Client: A leucine at the start of one target helix lies among side chains from both antibody chains. The target is a helix-turn-helix transcriptional regulator from Oscillospiraceae, and the binder is an antibody Fv.

Target sequence: MEANKIRAKIKEHGLNQNSVAEKIGISANSLSRKLCGKQDFTLTEVVALCEVLKIENPQEVFLN

Starting design: VH: QVQLVESGGVVVQPGGSLRLSCAASGFTFSSYNMHWVRQAPGKGLEWVSLILKNGAIIHYSDSVKGRFTISRDNSKNSLYLQMNSLRTEDTALYYCAKAGTGGRDDMAIDAWGQGTLVTVSS VL: QSVLTQPPSASGTPGQRVTISCSGSSAIIGLTGVNWYQHLPGTAPKLLIYSNNKRPSGVPDRFSGSKSGTSASLAISGLQSEDEADYYCAALGLNFRYVFGGGTKLTVL

Predicted structure:
């Protein structure tokens, strides 16, 4: 998982982690933990993130 | 306990429209993603569409995109499939399908209805 | 478009171990876990395996799953006559479309 690419996409869309967490249906703390690698994203969260952040190639972000 | 009851399957002519419904009970409907899956006579399972629990994120198979619309009403515990521009190849048993919780794999289908039969025939 | 390939049929005798393969591209199998479904004619399908190798409550441990690279397998040990059914692999692809394999008809001889 390429957390810095996700953070860059958040900034690119003029969003912040709190607003992204709200849009994908998790707490800001949960998103922070997942971006730090402390917790895994579910498939639902991956799909929602890619939709919110317009990620066209999810394997570049979520696969190594 | 978990029950999914599909309805609305009938015989319809090509080019027609039909709306399928699925009544859900025995679980917190608004907490789970939902699928439609179909099976044509003598064929295998074919995924049709997915709607996430929030209702805003939706995906379709290429075979139905632009013709079918999935929706849900979490206040009525109901899933819907609006089918337009029906073709004979849409003839199938249509299943309402509940995604479960399997840790990271929360798209796996852990409950199915018995299906409602749609026949598209002249 | 993404495809999961299964053999169209498999067979075994009671007590034997049978495996059913499922292969696809990394675009399908590499992102998510593979799920397996049992479909007895005249009934609704049933989830046997999720996340490659996990069993839901109530599924006997003689059903097991594995994944290696872009291939997944369902294994049925101690084959019983009631295992005669269609078996489907499935996964969520990178385009977020759920995909079923073509299905395998298992015959218990």
């Amino acid at each position: 998982m390429e957390a810095n690419k996700i953070r860059a996409k958040i900034k690119e869309h003029g969003l912040n982690q709190n607003s992204v967490a709200e849009k994908i249906g998790i707490s800001a703390n949960s998103l922070s933990r997942k971006l730090c690698g402390k917790q895994d994203f579910t498939l639902t969260e991956v799909v929602a993130l890619c939709e919110v952040l317009k990620i066209e190639n999810p394997q570049e972000v979520f696969l190594n | 306990q978990v029950q999914l009851v599909e309805s609305g399957g009938v015989v319809v002519q090509p080019g027609g429209s039909l709306r399928l419904s699925c009544a859900a009970s025995g679980f917190t409907f608004s907490s789970y993603n939902m699928h439609w899956v179909r099976q044509a006579p003598g064929k295998g399972l074919e995924w049709v569409s997915l709607i996430l629990k929030n209702g805003a994120i939706i995906h379709y198979s290429d075979s139905v995109k632009g013709r079918f619309t999935i929706s849900r009403d979490n206040s009525k515990n109901s899933l819907y499939l609006q089918m337009n521009s029906l073709r004979t190849e849409d003839t199938a048993l249509y299943y309402c399908a509940k995604a479960g919780t399997g840790g990271r794999d929360d798209m796996a289908i852990d409950a199915w209805g018995q299906g409602t039969l749609v026949t598209v025939s002249s | 478009q993404s495809v999961l390939t299964q053999p169209p049929s498999a067979s075994g005798t009671p007590g034997q171990r049978v495996t059913i393969s499922c292969s696809g591209s990394s675009a399908i199998i590499g992102l998510t876990g593979v799920n397996w479904y049992q479909h007895l004619p005249g009934t609704a399908p049933k989830l046997l395996i999720y996340s490659n190798n996990k069993r839901p409550s109530g599924v006997p441990d003689r059903f097991s799953g594995s994944k290696s690279g872009t291939s997944a397998s369902l294994a049925i040990s101690g084959l019983q006559s009631e295992d005669e059914a269609d078996y489907y692999c499935a996964a969520l692809g990178l385009n977020f479309r759920y995909v079923f394999g073509g299905g395998t008809k298992l015959t218990v001889l």

Consultant: That is Leu43, numbering sequentially along each chain, as we also do for the antibody. Its helix continues through Thr44, Val47 and Glu51, with loops completing the site on either side. None of these antibodies has been made or assayed, so every structure and outcome is a prediction.

Client: What comes of changing light-chain Gly30 to Ala, in CDR-L1?

Consultant: The design ranks about level with the start. Glycine only grazes target Leu63, and alanine finds no lasting contact for its added methyl group. Gly30 stays.

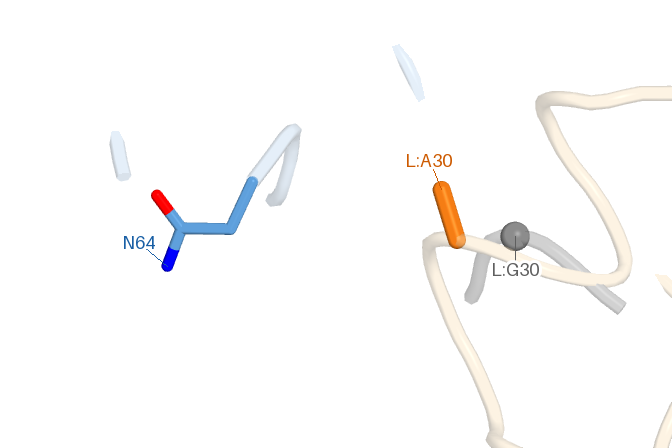
Light-chain Gly30 to Ala near target Asn64, with the old residue gray, the new one orange and the target's residues blue. Only one of the repeated predictions is pictured each time, with dashes for its possible hydrogen bonds; only those that persist from model to model count as bonds in the text.

Client: And light-chain Leu92 to Val, in CDR-L3?

Consultant: That is a predicted loss. Both side chains rest against target Leu43, but heavy-chain Arg104 loses its hydrogen bond to the target's Phe41 backbone, and heavy-chain Met107 leaves target Thr44. The shorter valine may seat the helix differently.

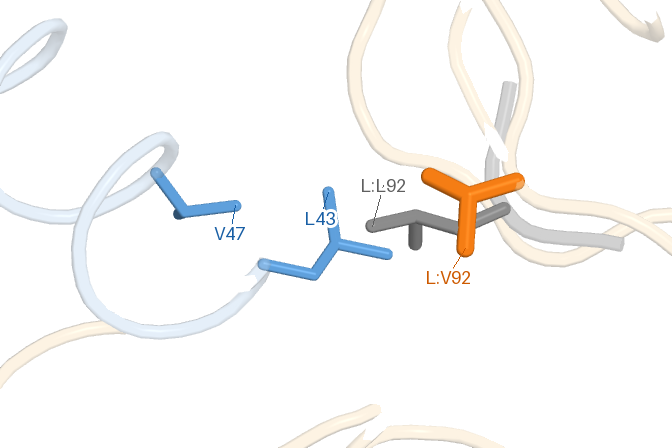
Light-chain Leu92 to Val, with target Leu43 and Val47.

Client: In the same loop, how does light-chain Phe96 to Tyr fare?

Consultant: It ranks far lower than the start. Phenylalanine lies on a nonpolar patch formed by target Val46, Val47, Cys50 and Pro58. An added hydroxyl might be hard to accommodate there, but the tyrosine design cannot be placed reliably on the target, so that remains a guess.

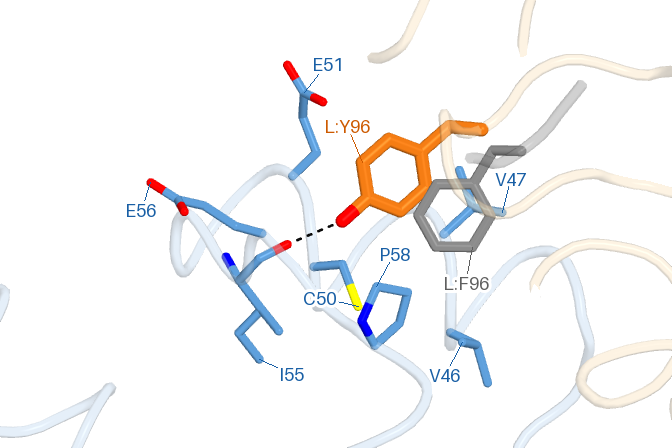
Light-chain Phe96 to Tyr, with target residues including Val46, Val47, Cys50 and Pro58.

Client: What about light-chain Phe96 to Leu?

Consultant: The modelled interface deteriorates. Leucine keeps target Val47 and reaches Thr44, but gives up Val46, Cys50 and Pro58. Although light-chain Leu31 picks up target Pro58, a smaller hydrophobic group seems unable to replace the ring.

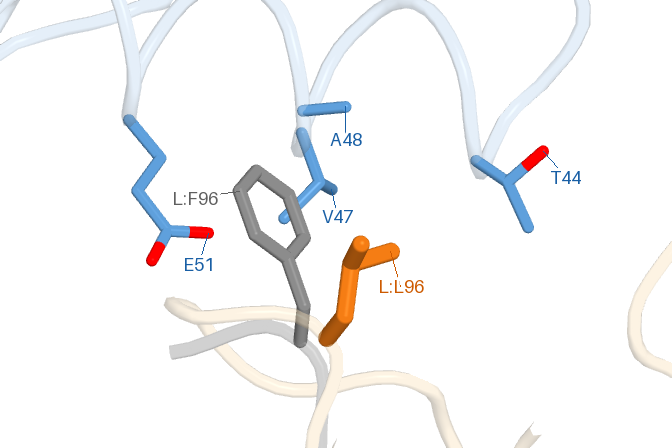
Light-chain Phe96 to Leu near target Thr44, Val47, Ala48 and Glu51, with the old binder laid onto the new pose.

Client: Over in CDR-H3, what does heavy-chain Met107 to Gln do?

Consultant: It is inferior to the start by the score. Methionine presses against target Leu43 and Thr44, whereas glutamine only skims them, and the binder shifts. New contacts form, including a hydrogen bond from heavy-chain Asn54 to the target's Gly25 backbone. However, heavy-chain Asn33 loses its bond to target Thr44, and heavy-chain Ile57 leaves target Ala48 and Glu51. A polar amide probably suits this spot less well.

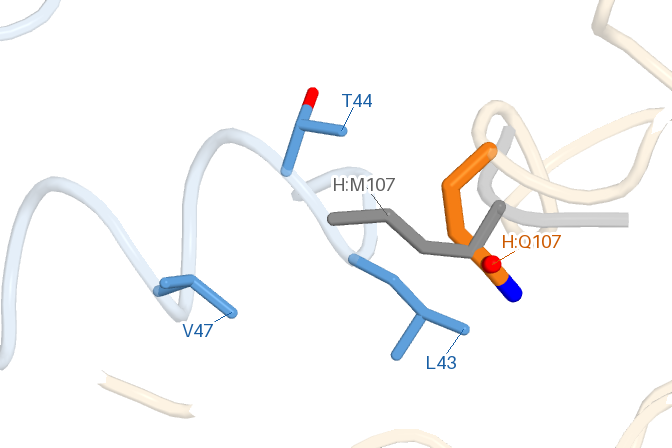
Heavy-chain Met107 to Gln, with target Leu43, Thr44 and Val47.

Client: How about light-chain Phe96 to Ile?

Consultant: This design ranks lower than the start. Isoleucine holds target Val47 and Pro58 but misses Val46 and Cys50, suggesting that it covers too little of the patch. Heavy-chain Arg104 also loses its bond to target Phe41, and light-chain Leu94 parts from target Gln59.

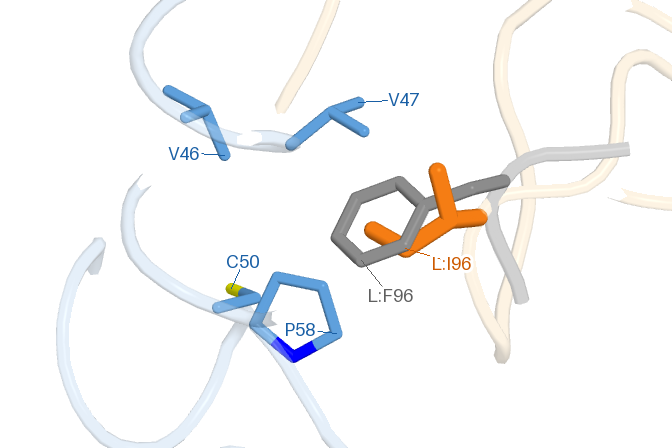
Light-chain Phe96 to Ile, with target Val46, Val47, Cys50 and Pro58.

Client: What follows from heavy-chain Arg104 to Gly, in CDR-H3?

Consultant: A predicted loss, so the start remains the best design so far. Arginine lies against target Asp40, hydrogen-bonds to the Phe41 backbone and pairs its own backbone with that of Leu43. Glycine merely brushes Leu43, perhaps because the loop is looser, and light-chain Leu92 loses that target residue. A new hydrogen bond between heavy-chain His59 and target Glu51 does not make up the difference.

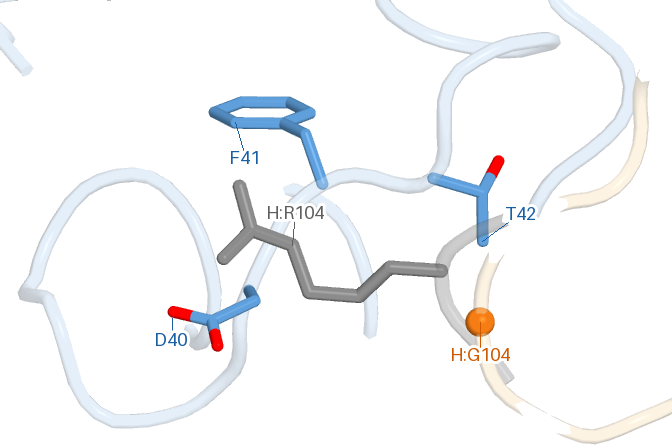
Heavy-chain Arg104 to Gly, with target Asp40, Phe41 and Thr42.

Client: And light-chain Leu94 to Tyr, in CDR-L3?

Consultant: The modelled interface improves. Leucine touches only target Gln59, while tyrosine spreads across Pro58, Gln59 and Phe62 and hydrogen-bonds to the Phe62 backbone. That wider hold on the loop apparently outweighs losing the bond from heavy-chain Arg104 to target Phe41. Tyr94 is carried forward.

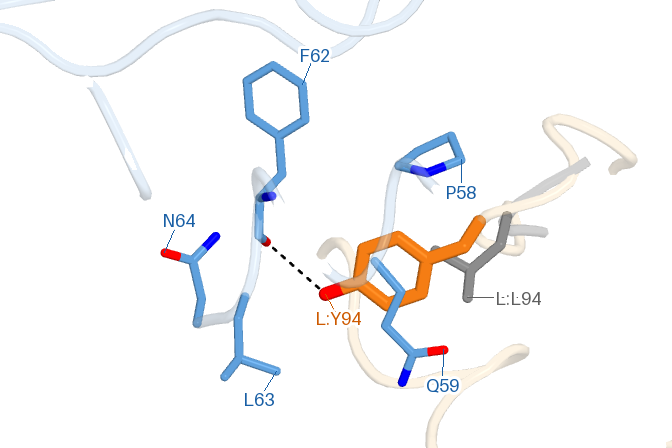
Light-chain Leu94 to Tyr, with target Pro58, Gln59, Phe62, Leu63 and Asn64.

Client: In CDR-H2, how does heavy-chain His59 to Tyr compare?

Consultant: It ranks higher and becomes the best design so far. Histidine scarcely reaches target Val47. Tyrosine settles against it and hydrogen-bonds to target Glu51, so its ring and hydroxyl each seem to find a suitable partner. The backbone of light-chain Gly30 also gains a bond to target Asn64.

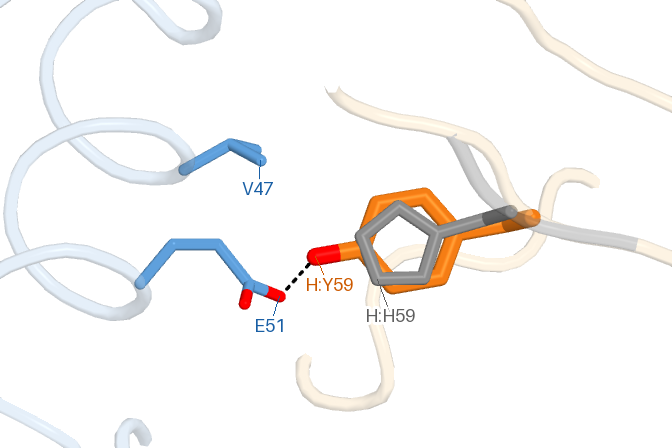
Heavy-chain His59 to Tyr, with target Val47 and Glu51.

Client: What happens with heavy-chain Asp106 to His, in CDR-H3?

Consultant: The predicted loss is large, and Asp106 stays. Aspartate hydrogen-bonds to target Thr42 and Thr44 and to the backbone of Leu43 and Thr44. Histidine just leans on Thr42. The first turn of a helix exposes backbone NH groups, which a compact carboxylate probably satisfies much better than an imidazole.

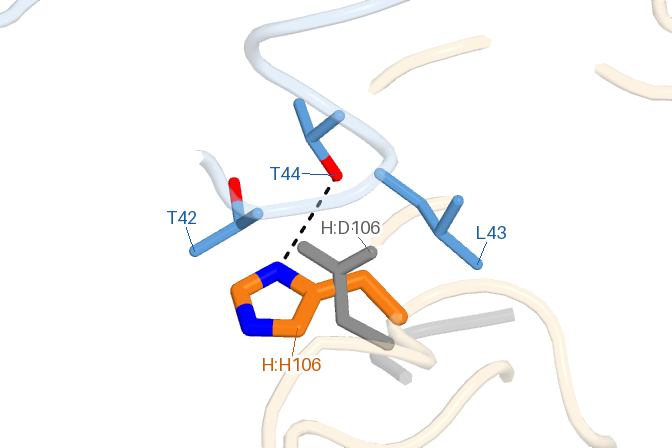
Heavy-chain Asp106 to His, with target Thr42, Leu43 and Thr44.

Client: Back in CDR-L3, what about light-chain Leu92 to Phe?

Consultant: By the score it is superior, and it joins the two tyrosines in the best design so far. Phenylalanine keeps the contact with target Leu43 and extends to Val47, a helical turn away. Bridging these nonpolar side chains is the likely benefit.

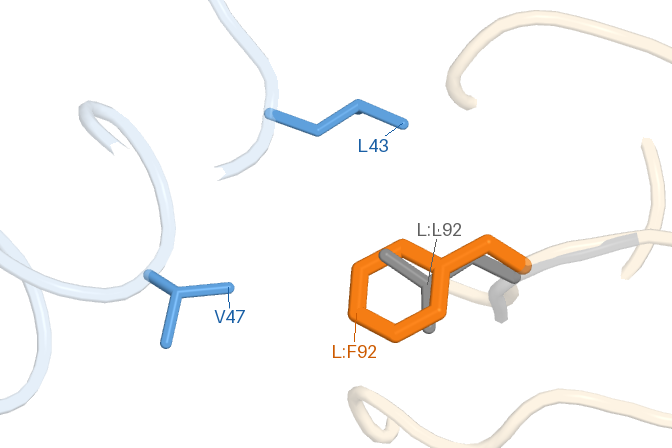
Light-chain Leu92 to Phe, with target Leu43 and Val47.

Client: And light-chain Phe96 to Lys?

Consultant: The modelled interface deteriorates sharply. Lysine forms a salt bridge with target Glu51 and keeps Pro58, but abandons Val46, Val47 and Cys50. Heavy-chain Leu52 also comes off target Val47, and light-chain Ser26 loses a hydrogen bond to target Gln59. The charge pair appears a poor trade for the ring's packing.

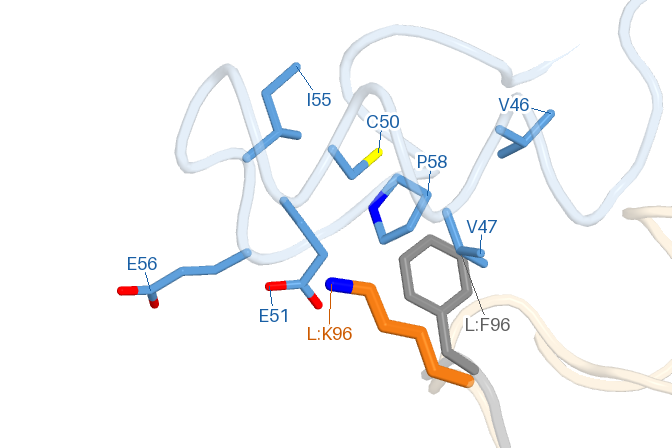
Light-chain Phe96 to Lys, with target residues including Val46, Val47, Cys50, Glu51 and Pro58.

Client: Where does light-chain Ala27 to Val, in CDR-L1, land?

Consultant: Roughly even with the best design so far. Either residue makes only glancing contact with target Gln59, so the extra bulk seems to add little. Ala27 is retained.

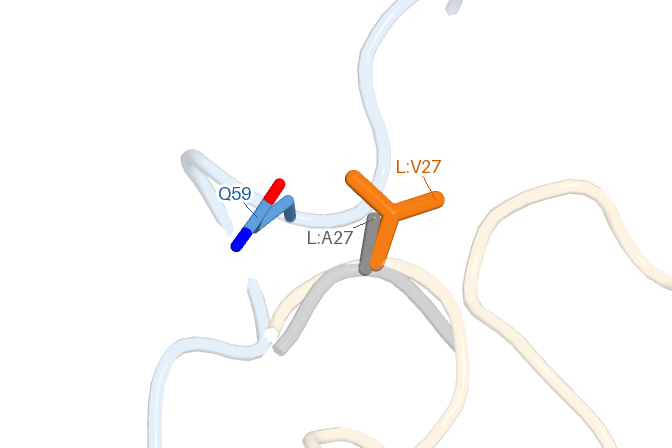
Light-chain Ala27 to Val, with target Gln59.

Client: What does light-chain Phe92 to Met give?

Consultant: The ranking is essentially unchanged, and Phe92 stays. Methionine has no persistent target contact, whereas the ring touches target Leu43 and Val47. The contacts do not explain this tie, which cautions against treating that bridge as necessary.

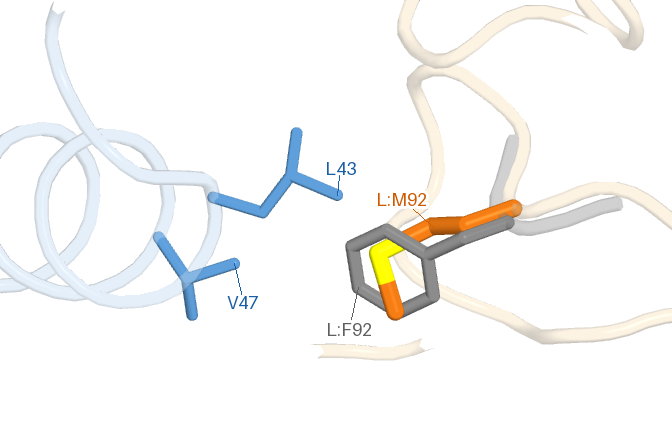
Light-chain Phe92 to Met, with target Leu43 and Val47.

Client: How does light-chain Leu31 to Asp, in CDR-L1, fare?

Consultant: It ranks lower than the best design so far. Leucine rests on target Leu43, and its backbone hydrogen-bonds to target Asn64; aspartate touches Leu63 instead. Light-chain Gly30 also loses its bond to Asn64. Light-chain Tyr94 gains contact with target Val46 and Leu63 but loses its bond to Phe62. A charge may be unwelcome among these leucines.

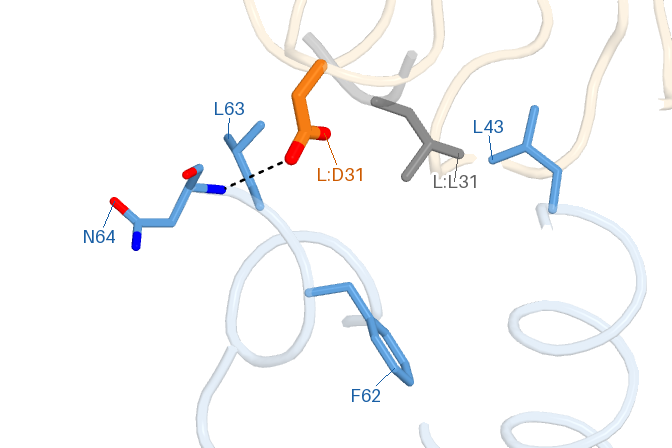
Light-chain Leu31 to Asp, with target Leu43, Phe62, Leu63 and Asn64.

Client: Which design is best overall?

Consultant: The one combining light-chain Leu94 to Tyr, heavy-chain His59 to Tyr and light-chain Leu92 to Phe. It ranks far higher than the start, and its interface is predicted with confidence.

Final design: VH: QVQLVESGGVVVQPGGSLRLSCAASGFTFSSYNMHWVRQAPGKGLEWVSLILKNGAIIYYSDSVKGRFTISRDNSKNSLYLQMNSLRTEDTALYYCAKAGTGGRDDMAIDAWGQGTLVTVSS VL: QSVLTQPPSASGTPGQRVTISCSGSSAIIGLTGVNWYQHLPGTAPKLLIYSNNKRPSGVPDRFSGSKSGTSASLAISGLQSEDEADYYCAAFGYNFRYVFGGGTKLTVL

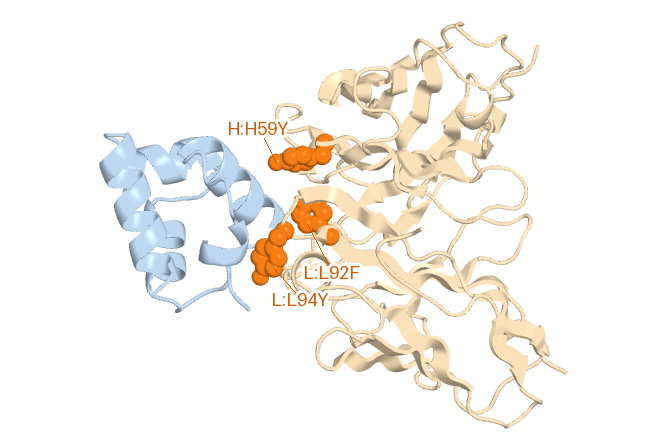
The whole final complex, with the target pale blue, the binder pale orange and the side chains that differ from the start as orange spheres.

Client: So what does this target want from a binder?

Consultant: The predictions favor a polar anchor at the start of the helix and broad nonpolar cover along it. Heavy-chain Asp106 supplies the anchor at target Leu43 and Thr44, supported by heavy-chain Arg104. Around target Leu43, they favor hydrophobic side chains: heavy-chain Met107, light-chain Leu31, and Phe or Met at light-chain position 92. Light-chain Phe96 suits the target's Val46, Val47, Cys50 and Pro58 patch better than any replacement tried. Tyrosine is favored where it can both pack and hydrogen-bond, at light-chain position 94 and heavy-chain position 59.

They disfavor histidine in place of the anchor, glycine at heavy-chain position 104, valine at light-chain position 92, and polar or charged substitutes for heavy-chain Met107 and light-chain Leu31. At light-chain position 96, they argue against a smaller side chain, an added hydroxyl or a positive charge, even one that forms a salt bridge.